# Designing a minibinder against flatworm LST8

The target was LST8, a subunit of the target of rapamycin complex, from Platyhelminthes; the sequence may cover only one domain.

Target: MFAGGEDKSAKILDCRAGGSGSPYVTGTRQCGSSINSMALHPNQLEILFSTDKGEVYVWDLRNGRAAVLCSDAREGPIHSIGINVEGTSLAAANTAGSIIVWSLGGNSAFKHTEKHRSKVHSSYALKVEFSPDSTLLATCGADGKVNLLKTADFSVTNSLQASSNTGRHWAWDCAFSADSRFLLTASSDGVARLWDLETNEVRLEYKGHQRAITCLAFRDQSLAD

Starting binder, 63 residues: GPITVRTRRDDDGNFVVIVRHDDLVIRVRIPASDDTTIKVIPRILPNGDLRVIEGPVSRPRPQ

The site spanned strands and loops, including target residues F2 to A17, S34 to L40, and a patch with Y124, W170 and W172. All structures and binding effects here were computed, not measured. Each candidate was built from, and compared with, the incumbent, meaning the best design up to that point.

## The binder's strands

With L to I at position 24, D to Q at 34, K to I at 39 and V to A at 57, predicted association with the target seemed to deteriorate. Neither the start nor this candidate could be placed reliably on the target, so no contacts explained the drop.

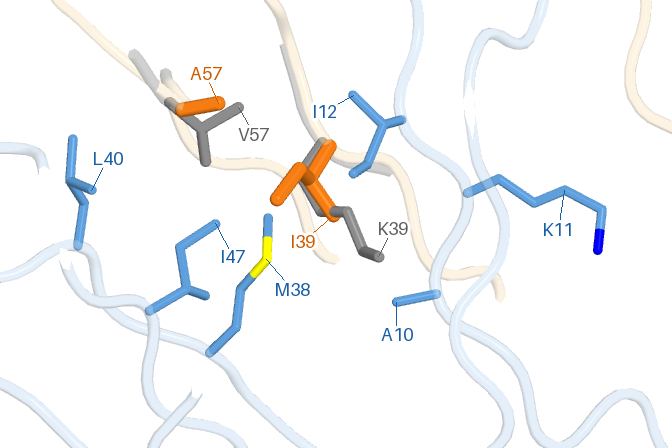
K to I at 39 and V to A at 57 near target K11, I12 and M38, with the old binder overlaid on the new pose, old side chains gray, new ones orange and target residues blue. Throughout, dashed lines are the polar contacts of just the one model drawn; only those that persist from model to model count as bonds in the text.

When R to Y at position 9, V to F at 25, I to L at 38 and V to M at 57 were made, binding was predicted to be poorer. These changes added hydrophobic bulk, but the binding mode stayed unresolved.

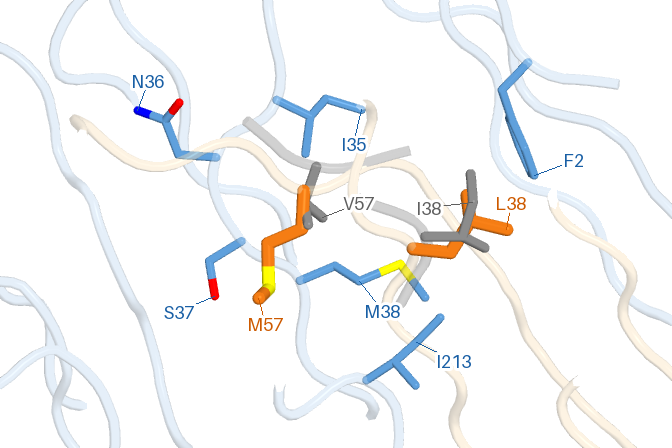
V to M at 57 and I to L at 38, with target F2, I35 and M38.

Checked in silico, L to F at position 24 plus I to V at 26 looked like a downgrade. Resizing these hydrophobic side chains in the third strand again gave no dependable placement, and the start remained the incumbent.

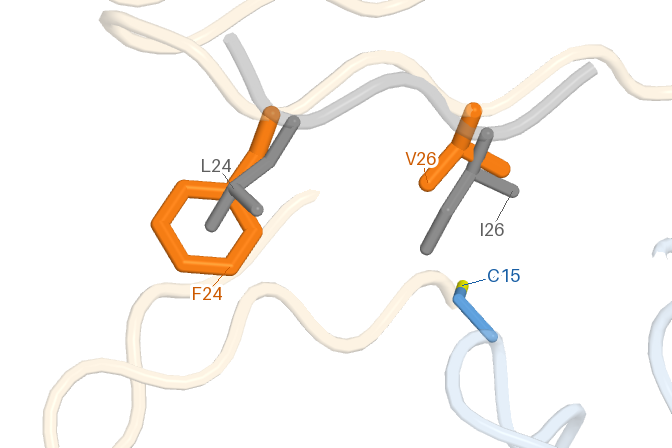
L to F at 24 and I to V at 26 near target C15, with the old binder overlaid on the new pose.

## Along target K11 to A17

By the model's reckoning, E to L at position 54 made a far stronger binder. A defined pose emerged, in which L54, in the binder's fifth strand, hydrogen-bonded backbone to backbone with target K11 and rested against target L13. Glutamate can make the same backbone bond, so the likely gain was a nonpolar side chain replacing a charge beside that leucine. This candidate became the incumbent.

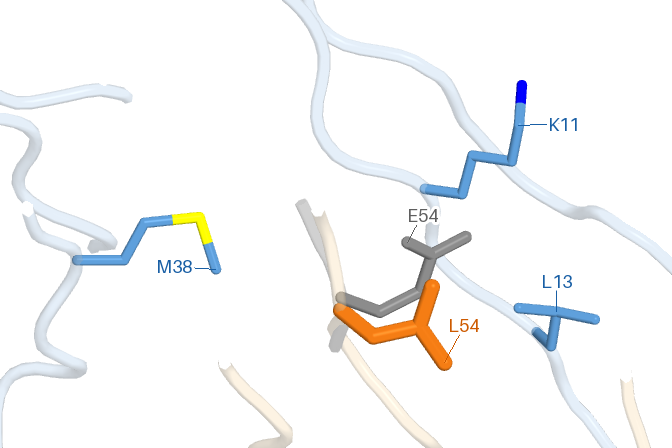
E to L at 54, with target K11, L13 and M38.

Grafting I to R at position 26 and N to K at 47 onto the incumbent greatly loosened its predicted grip. Binder I26 had covered target L13, D14, C15 and P23, while loop residue N47 only grazed target A17. The candidate lost its defined pose. A charge on that largely nonpolar patch was the likelier cause, though neither change was tested alone.

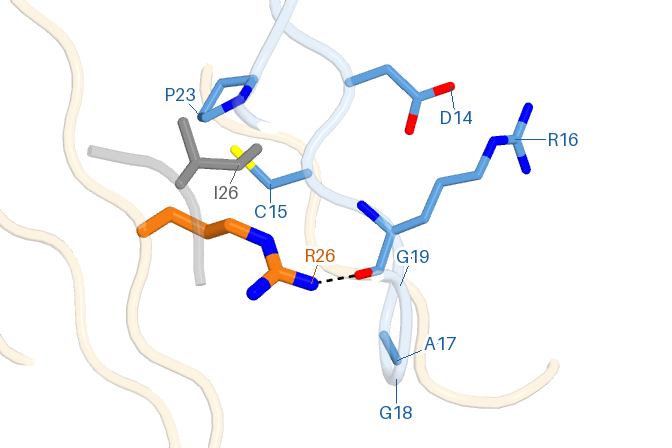
I to R at 26, with target D14, C15 and P23.

## The fourth and fifth strands and the tail

Under R to Q at position 43 and R to P at 61, the modelled interface became weaker. Binder Q43 lay against target L40 and Q44 as arginine had, and position 61 still only brushed target W170. Further along the tail, binder Q63 gained contact with W170 while P62 lost target W172. These small shifts did not clearly explain the decline.

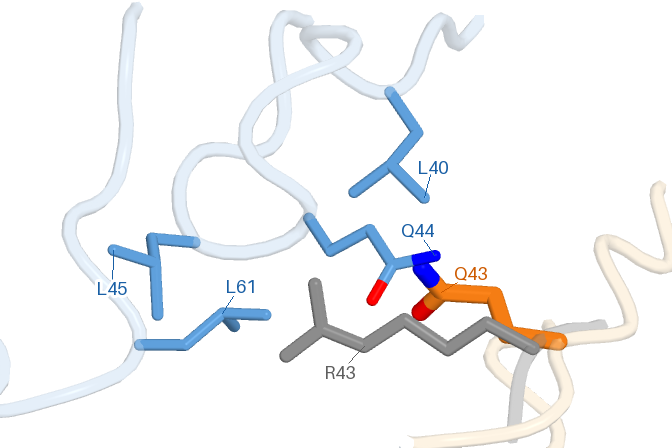
R to Q at 43, with target L40 and Q44.

With L to G at position 50 and V to I at 57, predicted association deteriorated sharply, and no reliable pose remained. Binder L50 had shared a backbone hydrogen bond with target C15, and V57 had sat against target I35 and N36. Flexible glycine may have unsettled the pairing strand, although the larger isoleucine could also have contributed.

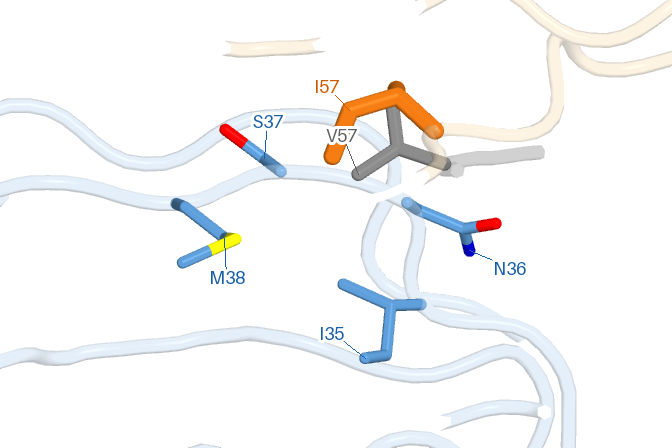
V to I at 57, with target I35 and N36.

## Around target C15 to A17

When L to R at position 24 and D to N at 49 were made, binding was expected to be better. Binder L24 had simply leaned on target C15 and A17; R24 kept the C15 contact and hydrogen-bonded to the backbone of C15 and R16. Binder N49 matched aspartate's contacts, touching C15 and R16 and bonding to the A17 backbone. Arginine's new bonds offered a plausible explanation, but the changes were not separated. Both were carried forward.

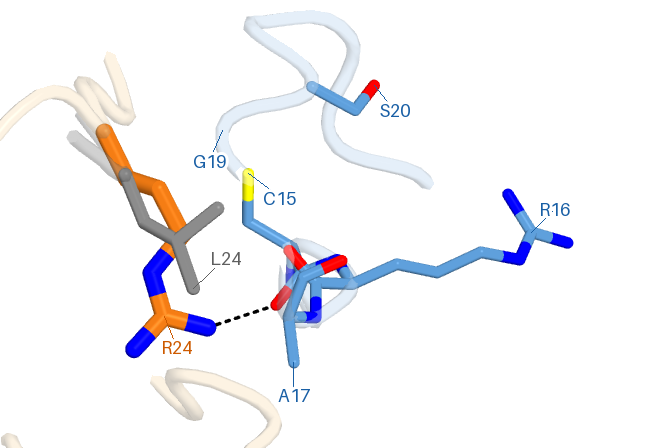
L to R at 24, with target C15, R16 and A17.

## The target's N-terminal loop and I35

Checked in silico, T to V at position 36 looked like a wash. Neither side chain at this fourth-strand position held a steady target contact. Binder I30 lost touch with target K11 at no evident cost, and the incumbent stayed.

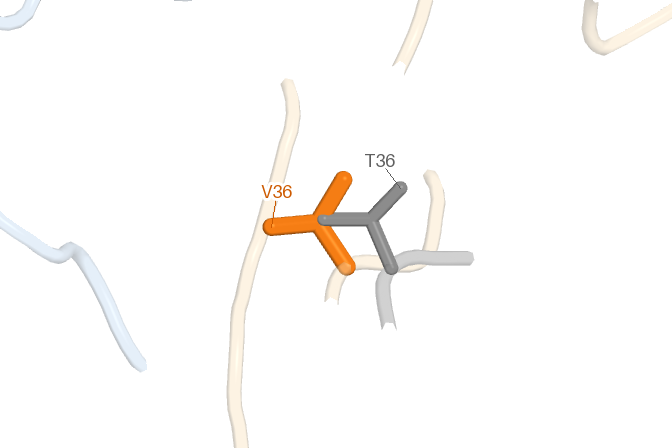
T to V at 36, with no target residue close enough to draw.

By the model's reckoning, S to P at position 58 made a far weaker binder. Binder S58 had formed a backbone hydrogen bond with target I35, whereas proline merely touched N36. The pose shifted, gaining some contacts but pulling binder V28, I30 and I41 off target L13, K11 and A39. Proline has no amide hydrogen and restricts the backbone, which probably disrupted the pairing.

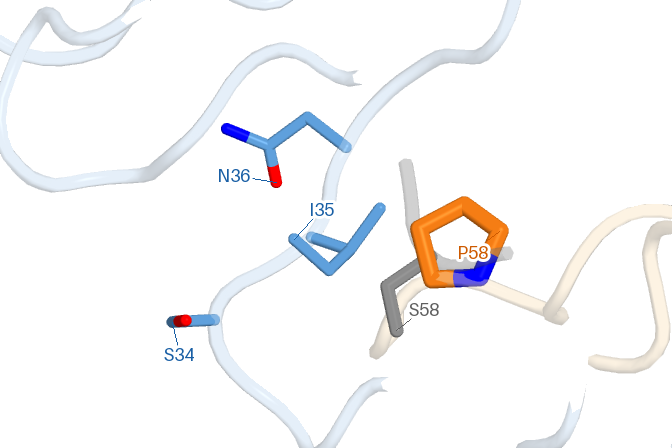
S to P at 58, with target S34, I35 and N36.

Grafting T to V at position 36, P to V at 56, R to P at 61 and P to R at 62 onto the incumbent improved its predicted grip. Binder P56 had only skimmed the target; V56 contacted E6 and D7 and made a backbone hydrogen bond with S9, plausibly because removing proline freed the strand to pair. Binder V36 now reached D7, and I30 and P31 engaged E6, the latter through a backbone bond. In the tail, P61 settled against target Y124, L126 and W170, while position 62 mostly let go of W170.

All four changes were kept, with no single one earning the credit. V36 had been neutral alone and P61 had appeared in a weaker candidate, so context may have mattered.

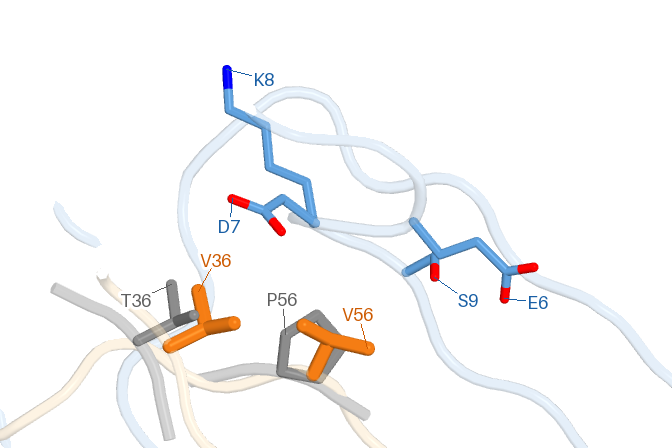
P to V at 56 and T to V at 36, with target E6, D7, K8 and S9.

## Both ends of the third strand, and the tail

Under R to P at position 24 and A to W at 32, the modelled interface became much weaker. Binder P24 touched target C15, A17 and G19 but could not replace arginine's hydrogen bonds. A32 had lightly touched target G5 to D7; tryptophan found no steady contact, and neighbouring I30 and P31 lost E6. Either change could have been costly.

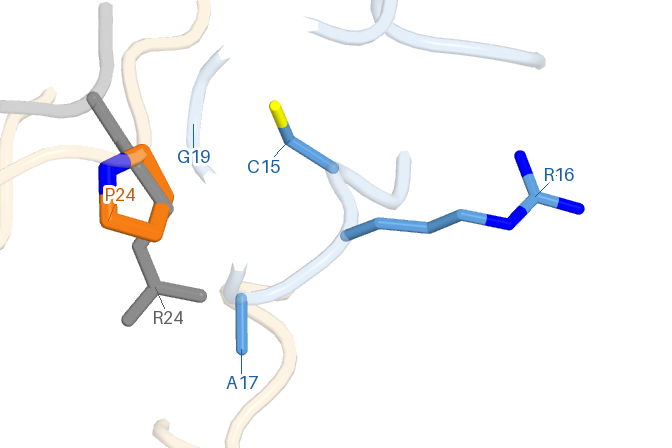
R to P at 24, with target C15, R16, A17 and G19.

With I to V at position 41 and Q to R at 63, predicted association seemed to deteriorate. The shorter binder V41 scarcely reached target M38 and L40, which isoleucine had covered. Binder R63 kept the bond to the target R168 backbone and the W170 contact, but lost glutamine's hydrogen bond to S188. A new bond from binder K39 to the M38 backbone apparently did not compensate.

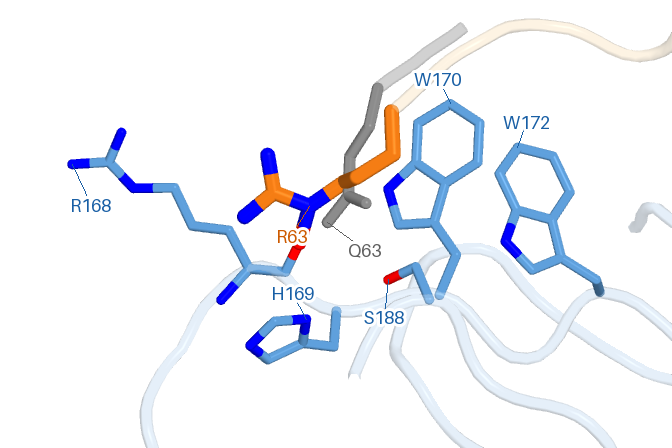
Q to R at 63, with target R168, W170 and S188.

## The faces of the target's K11 to C15 strand

When A to M at position 32 and L to T at 54 were made, binding was predicted to be far poorer. Binder T54 retained the backbone bond to target K11 but lost L13, as did binder V28. This fitted the idea that position 54 needed a sizeable nonpolar side chain. However, M32, like tryptophan before it, made no steady contact and coincided with lost E6 contacts, so the blame may have been shared.

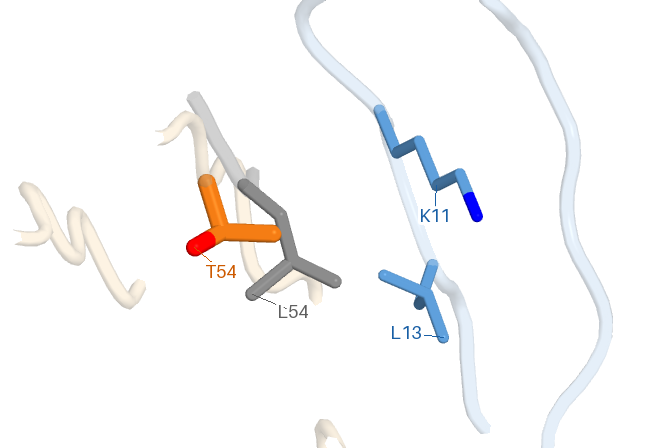
L to T at 54, with target K11 and L13.

Checked in silico, I to V at position 41 plus R to L at 51 looked like a major downgrade, leaving no trustworthy pose. Binder R51 had lain against target I12 and formed a salt bridge with D14, which leucine cannot do. The earlier V41 candidate had kept its pose, pointing toward the lost bridge without proving it.

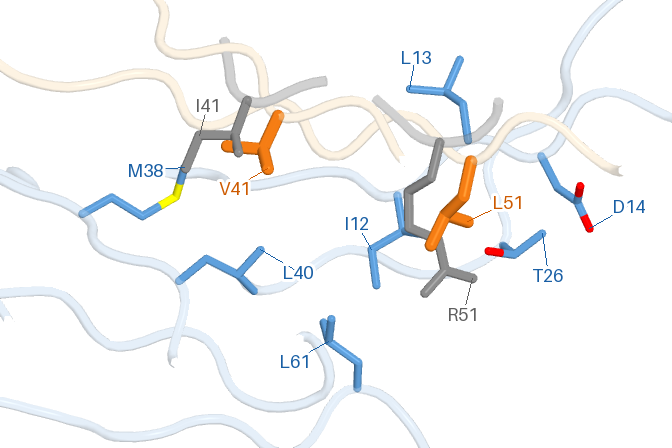
R to L at 51 and I to V at 41, with target I12, D14, M38 and L40.

## The loop after target C15

By the model's reckoning, R to E at position 24 made a weaker binder. Binder E24 still touched target C15 and G19, but the hydrogen bonds to the C15 and R16 backbone vanished, along with binder N49's contacts with C15 to A17. This lone change supported arginine's role as a donor to backbone carbonyls, something the leucine, proline and glutamate side chains could not provide.

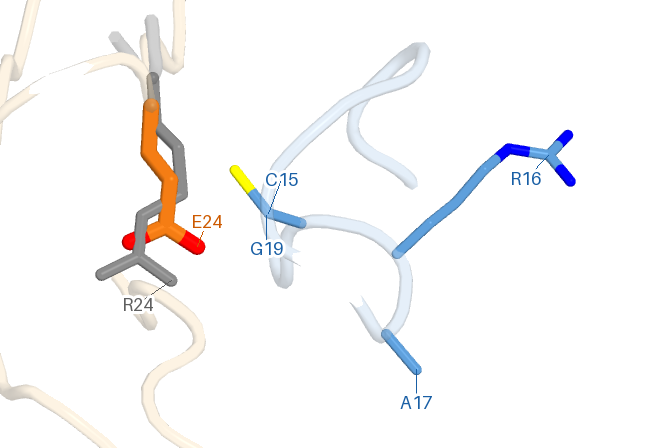
R to E at 24, with target C15, R16, A17 and G19.

## What the target wants

The best design carried R24, V36, N49, L54, V56, P61 and R62. It had a confidently modelled interface and was predicted to bind far better than the start.

Final binder: GPITVRTRRDDDGNFVVIVRHDDRVIRVRIPASDDVTIKVIPRILPNGNLRVILGVVSRPPRQ

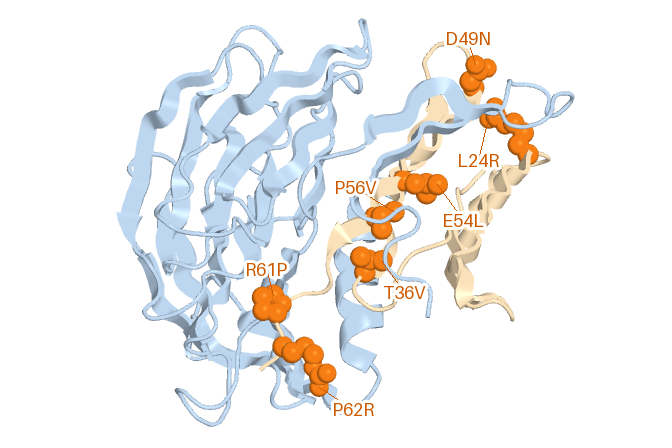
The final complex, with the target pale blue, the binder pale orange and side chains that differ from the start as orange spheres.

The predictions favored an extended binder strand whose positions 50, 52, 54, 56 and 58 paired through the backbone with target C15, L13, K11, S9 and I35. They favored nonpolar cover for target L13 from binder L54, I26 and V28, and for M38 and L40 from I41 and I53. Preferred polar partners were binder R24 for the C15 and R16 backbone and, less certainly, R51 for D14 and Q63 for S188, with P61 lying against Y124, L126 and W170.

The clearest things to avoid in these predictions were glutamate at 54 or 24 and proline at 58. Arginine at 26, bulk at 32, valine at 41, glycine at 50 and proline at 56 also looked unfavorable, though each was judged only alongside other changes.